Nanobody design against a DUF2147 domain-containing protein

The starting design is a nanobody (VHH) with this sequence: QVQLVETGGGLVQPGGSLRLSCTASGFTFYPRLMTWYRQAPGKQRELVAVIYSRRGRTNYTDSVRGRFTISRDNTKNMVYLQMNSLKPEDTAVYYCNVNLEDSWGQGTQVTVSS

Its target is the DUF2147 domain-containing protein of Stenotrophobium rhamnosiphilum: MAFLSTMARVPIALKMAAMQGLVSEIEEDITGYWLKHSNNHDDAIIAIYQNADVYDGRIVKLAHPIFNGDEGLADIVPPAVIGKNKTDVFHPDPLLRSRPLEGMRIIAGLRSAHYLEWSGAYIYCHGEGRTYQCKARLSDDGKSLQIETYRGKSTAVATQTWTRLRSSHWPV

Co-folded model of the target and the binder:
Amino acid sequence: MAFLSTMARVPIALKMAAMQGLVSEIEEDITGYWLKHSNNHDDAIIAIYQNADVYDGRIVKLAHPIFNGDEGLADIVPPAVIGKNKTDVFHPDPLLRSRPLEGMRIIAGLRSAHYLEWSGAYIYCHGEGRTYQCKARLSDDGKSLQIETYRGKSTAVATQTWTRLRSSHWPV
Amino acid sequence: QVQLVETGGGLVQPGGSLRLSCTASGFTFYPRLMTWYRQAPGKQRELVAVIYSRRGRTNYTDSVRGRFTISRDNTKNMVYLQMNSLKPEDTAVYYCNVNLEDSWGQGTQVTVSS
């Protein structure tokens, strides 16, 4: 809790670049804002950003930031949180369940591996309370990001495609 | 830890030219993006120019397009800003940046004054 310091926030440099629209189609790099689609619940805007050689990702907005009781097919949220801002209620550690989802770091440790490929990272899936290994691959035009997830020694791979956004705002 | 050192600023008359340089260090791979920002007194910092590593593509804010040229030397991890036809409104502290991180140098002052 006290150690949020060195990679805690989305860089101001990224926010300013997005506001000016000068780097909205960043070819060759995953830095930027991404629309994460979810099959089961809630779309999110994720900021991916770099600190030296390491990329992290954070939820900057949820499409539905308030619990309404319709958050997923896997688990039912506690009744006491209905009507409140979404928190990490499915985390296996009860002491962490009150953490807000908006602003949460969900990707940690992506590093460039090959051209248009990043790996060595973990992704936290808050709807399951679980962490998976992940890799990322950027499309040649820089507009699509393929996120592949793994767990343990499993060969099973879940794959998502995120869409680059021009800003931290929802597309209309 | 990324470190950035800007040089090349100074006092110049309107219509003059300056070339800014920036040395970047603290990363394993050369940056995919190198940028110049500027901050005039009483104003917010603004992005001026961007250059990508692959095809050398560039972009500029409208007020400097055609007058400023960003370039880079990946072997030295340097980025440059050639500023021609300088105007008083170009007066600012100029900062380079890599990969849109919140790592900043001290900047270099450019003053355009008769």

Every structure and every effect on binding described here is predicted by computation, not measured. Residues are numbered sequentially along each chain, without an antibody numbering scheme.

The nanobody sits across three neighbouring patches. Its framework residues Tyr37, Leu47 and Trp104, with Leu100 of CDR3, cover a largely hydrophobic target helix around Ala13 and Ala17. CDR2 follows a target loop that turns acidic, where the binder's Arg54 pairs with Glu28, and its Arg55 and Arg57 with Glu27. CDR1 and CDR3 also reach the target's stretch from Gln50 to Asp53.

1. What happens when Y30H, R32W and S53L are made together? The set is predicted to be beneficial, and this candidate becomes the current lead. In CDR1, Arg32 rested against the target's Asp29, whereas Trp32 spreads over Ile26, Asp29 and Thr31 and hydrogen-bonds to Asp29 and Gln50. Position 30 makes no lasting contact either way, and Leu53 in CDR2 gives up serine's hydrogen bond to the target's Glu28. Several other contacts shift, and the binder's Thr28 loses its hydrogen bond to Asp53. The broad indole ring is a plausible source of the gain, but no mutation is isolated here.

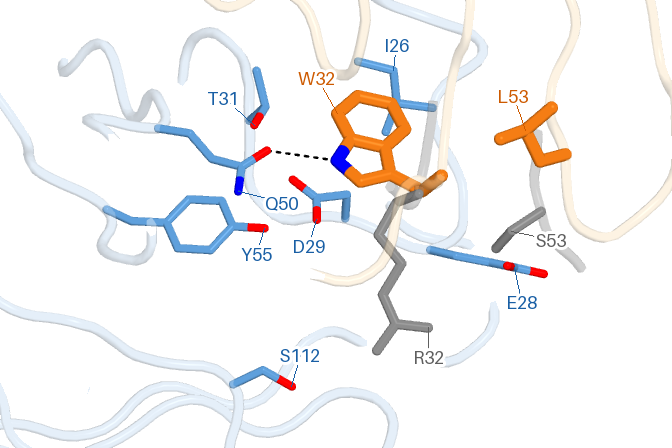
R32W and S53L near target Ile26, Glu28, Asp29, Thr31 and Gln50, with old side chains gray, new ones orange and target residues blue. Only one of the repeated predictions is pictured each time, with dashes for its possible hydrogen bonds; the text goes by what most predictions agree on, which may be fewer bonds.

2. How does the current lead respond to Y52I, R54H and L100W? This candidate is expected to be a much weaker binder, and it cannot be placed reliably on the target. In the lead, Tyr52 of CDR2 hydrogen-bonds to the backbone of the target's Leu22 and lies against Glu25 and Ile26. Arg54 supplies a salt bridge, and Leu100 fits against the target's Ala13, Leu14 and Ala17. Lost polar contacts or crowding at the helix could each be responsible.

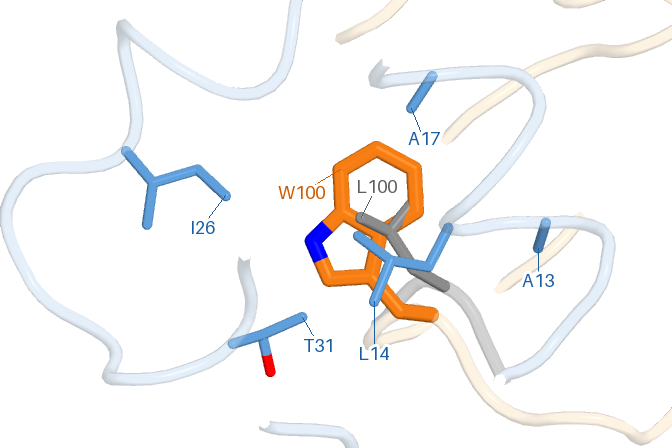
L100W overlaid on the earlier pose, among target Ala13, Leu14, Ala17, Ile26 and Thr31.

3. What about Y52M, N59G and N99D? The combination is predicted to be strongly deleterious, with no dependable binding geometry. Each replaced residue made a hydrogen bond to the target: Tyr52 to Leu22, Asn59 of CDR2 to Glu25, and Asn99 of CDR3 to Gln50. Their separate costs cannot be told apart.

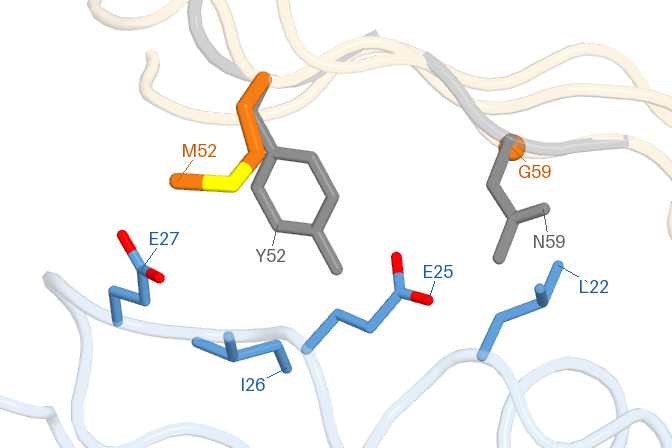
Y52M and N59G overlaid on the earlier pose, beside target Leu22, Glu25, Ile26 and Glu27.

4. What does R54N do alone? A much weaker binder is expected, and its placement is uncertain. Arg54 both leans on the target's Glu28 and pairs with its charge. Asparagine is short and uncharged, so it probably can do neither job.

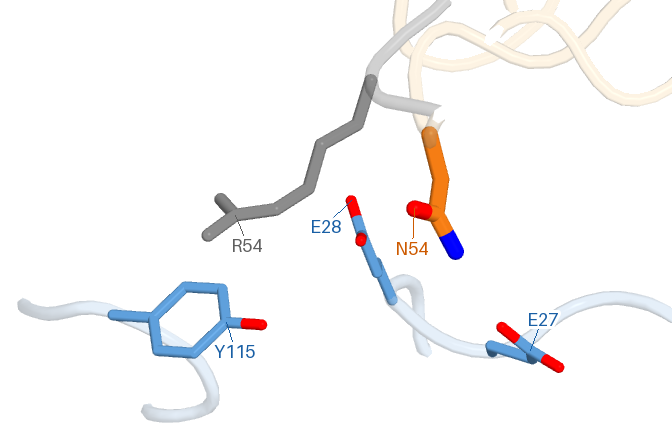
R54N overlaid on the earlier pose, near target Glu27, Glu28 and Tyr115.

5. How does Y52H, one aromatic ring for another, fare? It is predicted to be strongly deleterious and yields no trustworthy complex. Histidine's smaller ring may fail to reach the target's Leu22 backbone while also covering Glu25 and Ile26, as tyrosine does.

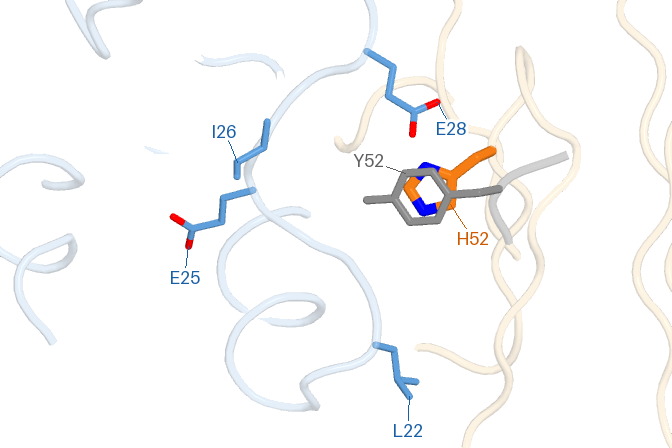
Y52H beside target Leu22, Glu25, Ile26 and Glu28.

6. And N99D by itself? The prediction is strongly deleterious, again without a settled pose. Aspartate keeps the shape of Asn99 but lacks the amide that can donate a hydrogen bond to the target's Gln50. It also brings negative charge toward an acidic surface, and either change could explain the loss.

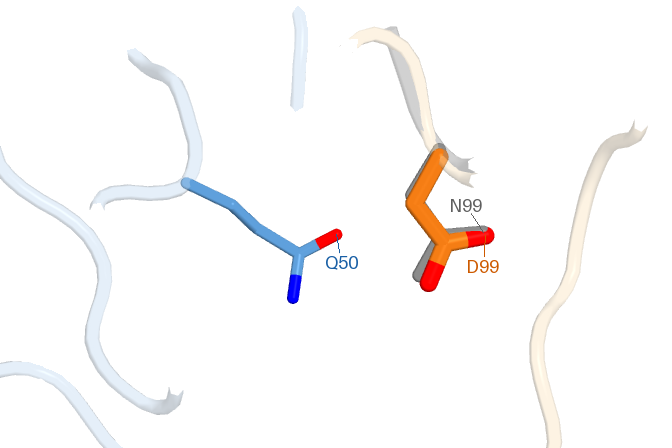
N99D overlaid on the earlier pose, next to target Gln50.

7. What if W32R and L53S restore two starting residues while E101N is added? The result is expected to be a far weaker binder. Arg32 hydrogen-bonds to the target's Tyr55, Ser112 and Glu28 backbone, but tryptophan's cover over Ile26 and Thr31 is gone, and Ser53 only grazes Glu28. In CDR3, Glu101 lay against the target's Gln50 and hydrogen-bonded to the Ala52 backbone, while the shorter Asn101 makes only glancing contact. The new hydrogen bonds apparently do not repay these combined losses.

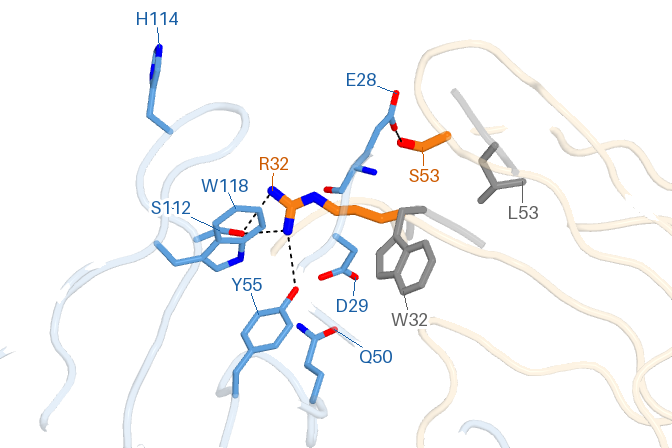
W32R and L53S near target Glu28, Asp29, Gln50, Tyr55 and Ser112.

8. Where do T28L, V50Y and R54Y take the design? Together they are predicted to be strongly deleterious, leaving the pose unresolved. Thr28 in CDR1 and Val50 in CDR2 only brushed the target's Asp53 and Leu22, respectively, but light contact need not mean spare room. Losing the Arg54 salt bridge may be enough, as R54N suggests.

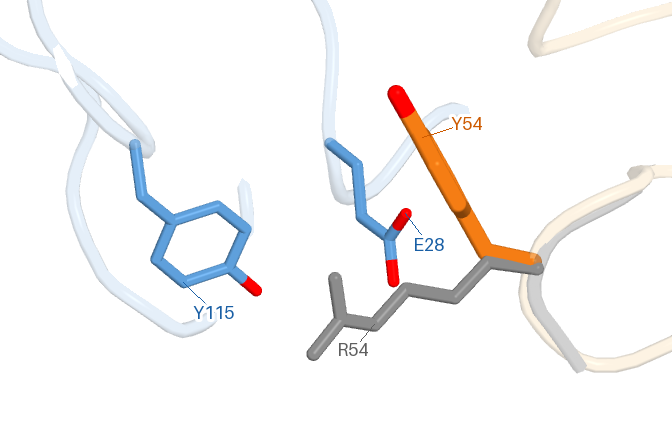
R54Y overlaid on the earlier pose, beside target Glu28 and Tyr115.

9. What comes of T28I alone? This candidate is expected to bind much more weakly, and no reliable pose emerges. The faint contact between Thr28 and the target's Asp53 does not explain so large an effect, although a hydrophobic group may be a poor neighbour for that carboxylate.

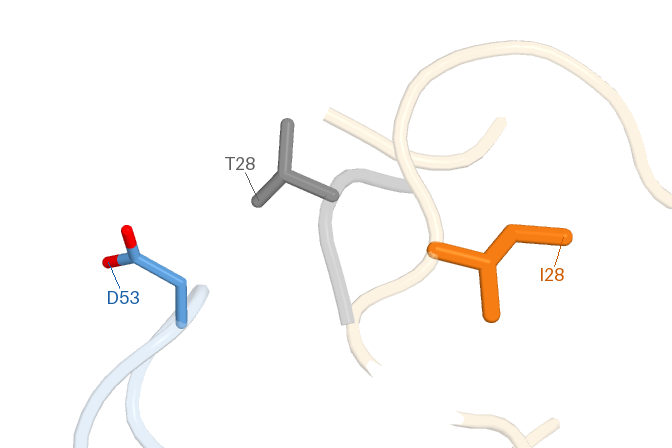
T28I overlaid on the earlier pose, next to target Asp53.

10. How does L100I, which moves a side-chain branch, turn out? It is predicted to be strongly deleterious, with no well-defined complex. The two residues are similarly hydrophobic, so the fit against the target's Ala13, Leu14 and Ala17 probably depends on leucine's shape. Branching nearer the backbone might also disturb CDR3.

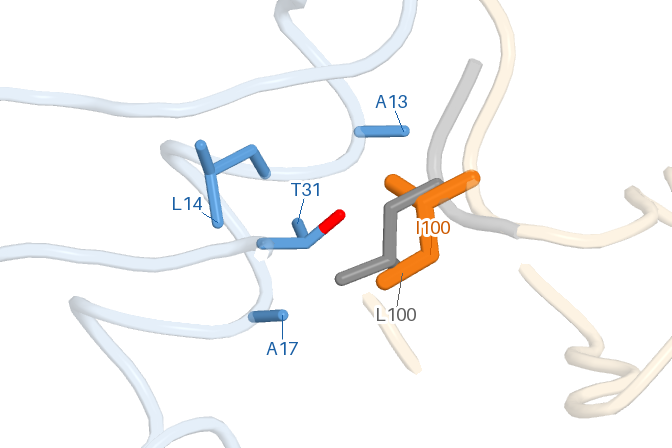
L100I overlaid on the earlier pose, among target Ala13, Leu14, Ala17 and Thr31.

11. What is the effect of R55N? The expectation is a much weaker binder, whose position on the target is unclear. Neutral asparagine cannot replace the salt bridge from Arg55 in CDR2 to the target's Glu27, which is the likely cost.

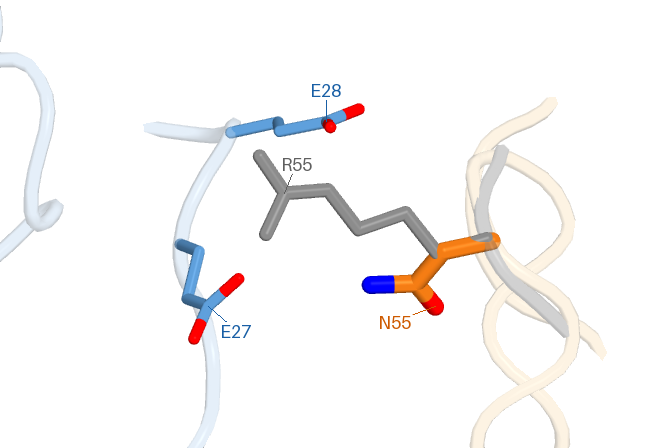
R55N overlaid on the earlier pose, near target Glu27 and Glu28.

12. And R55K at the same position? This too is predicted to be strongly deleterious. Lys55 still touches the target's Glu27, but the salt bridge is lost, and the binder's Phe29 shifts from the target's Ala52 to Gln50. Both mutations at position 55 suggest a need for arginine's reach and forked guanidinium group, beyond charge alone.

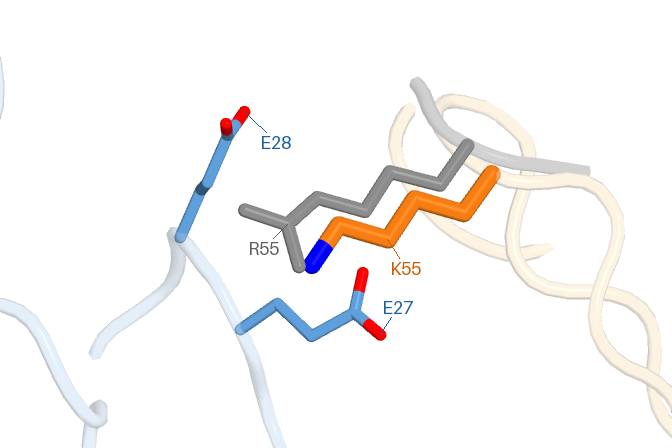
R55K beside target Glu27 and Glu28.

13. What does lengthening an amide with N59Q do? It is predicted to be neutral, so the current lead keeps Asn59. Gln59 still rests on the target's Leu22 and touches Glu25 without the former hydrogen bond. A new salt bridge from Arg55 to the target's Glu28 may offset that loss.

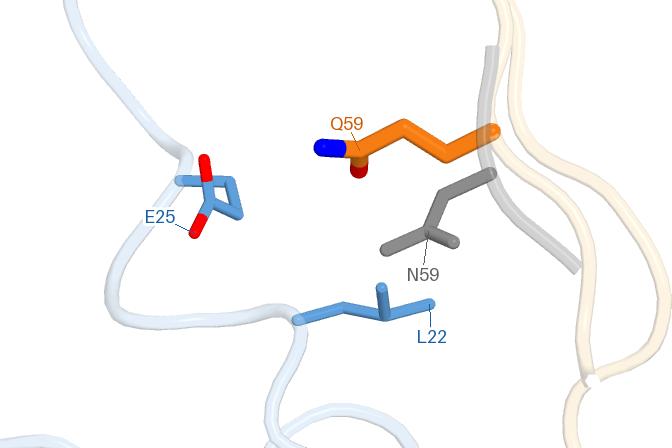
N59Q beside target Leu22 and Glu25.

14. How do N99S, E101Q and D102N in CDR3 play out? The candidate is expected to be a stronger binder and becomes the current lead. Ser99 loses the hydrogen bond to the target's Gln50, while Gln101 gains one and keeps its hold on the Ala52 backbone. Asn102 stays against the target's Pro11 but gives up backbone hydrogen bonds to Ile12 and Ala13. Elsewhere, the binder's Val2 meets Ala52 and its Thr28 hydrogen-bonds to Asp53. Removing two negative charges near an acidic target may help, though the individual contributions are unknown.

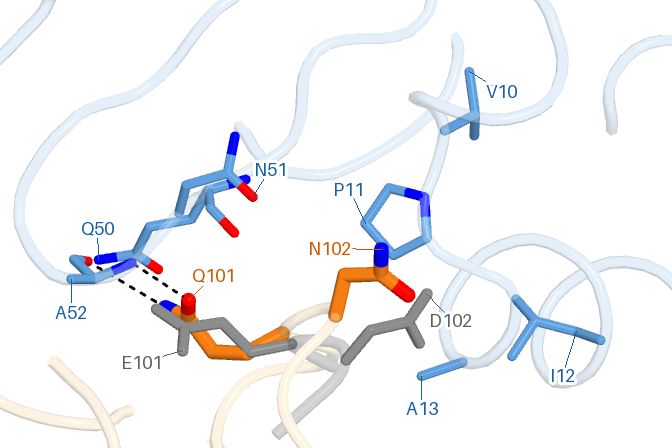
E101Q and D102N near target Pro11, Ile12, Ala13, Gln50, Asn51 and Ala52.

15. What follows from R54W, N97H and Q101R? They are predicted to be strongly deleterious, and no convincing pose is found. The Arg54 salt bridge is removed again, along with the Gln101 amide that engaged the target near Gln50. Histidine also adds bulk where Asn97 of CDR3 skimmed the target's Ala13. Earlier results implicate position 54 without clearing the other two.

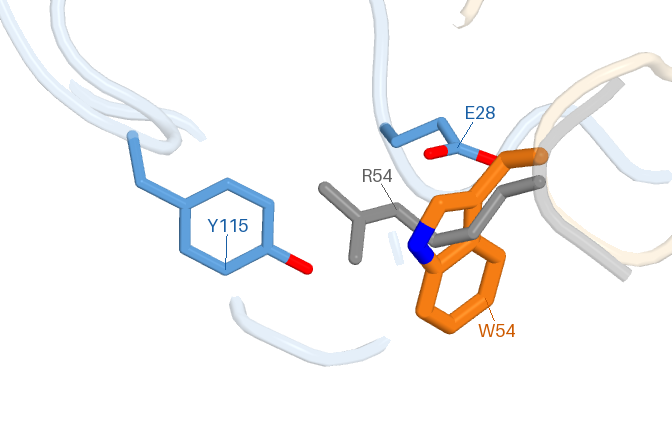
R54W overlaid on the earlier pose, beside target Glu28 and Tyr115.

16. What happens when S99N puts asparagine back? The mutation is predicted to be beneficial and is carried forward. Ser99 hardly reached the target's Thr31 and Gln50, whereas Asn99 hydrogen-bonds to Gln50 as Gln101 lets go of that bond. Position 99 seems the better place to make it, and the gain in candidate 14 probably came despite the serine.

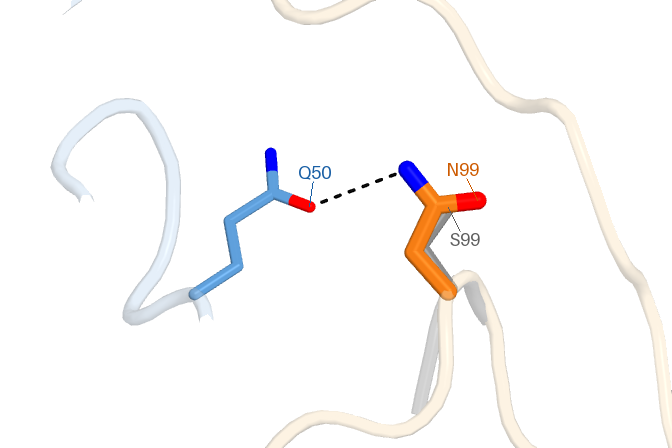
S99N next to target Gln50.

Candidate 16 is the best design overall and is expected to be a much stronger binder than the start, with a confidently modelled interface. It carries Y30H, R32W, S53L, E101Q and D102N, giving this sequence: QVQLVETGGGLVQPGGSLRLSCTASGFTFHPWLMTWYRQAPGKQRELVAVIYLRRGRTNYTDSVRGRFTISRDNTKNMVYLQMNSLKPEDTAVYYCNVNLQNSWGQGTQVTVSS

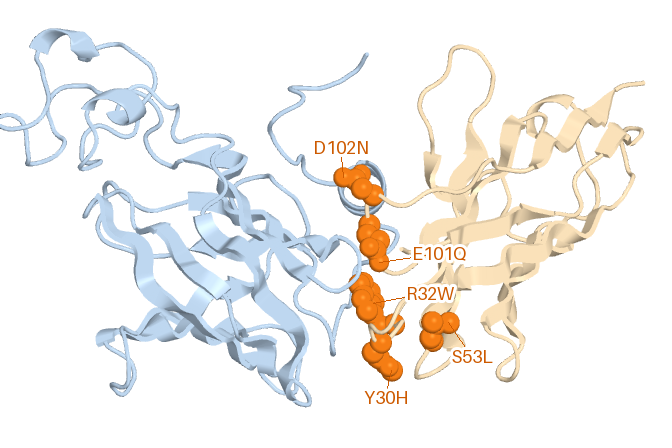
The whole final complex, with the target pale blue, the binder pale orange and the side chains that differ from the start as orange spheres.

So what does this target want from a binder? Against its helix, the predictions favor leucine at binder position 100, alongside the framework's Tyr37, Leu47 and Trp104, which were never varied. Along its acidic loop, they favor tyrosine at 52 and arginines at 54 and 55, although only Arg54 of that pair retains its salt bridge in the final model. Either asparagine or glutamine serves at 59. Near the target's Gln50, they favor asparagine at 99. A broad tryptophan at 32 and neutral amides at 101 and 102 also belong to the favored pattern, with support only from combined mutations.

The predictions argue against replacing Arg54 or Arg55, even with lysine at 55, and against a smaller ring at 52, an acid at 99, or isoleucine at 28 or 100. At this modelled interface, even a conservative-looking mutation has to suit the reach, shape and hydrogen bonding of its site.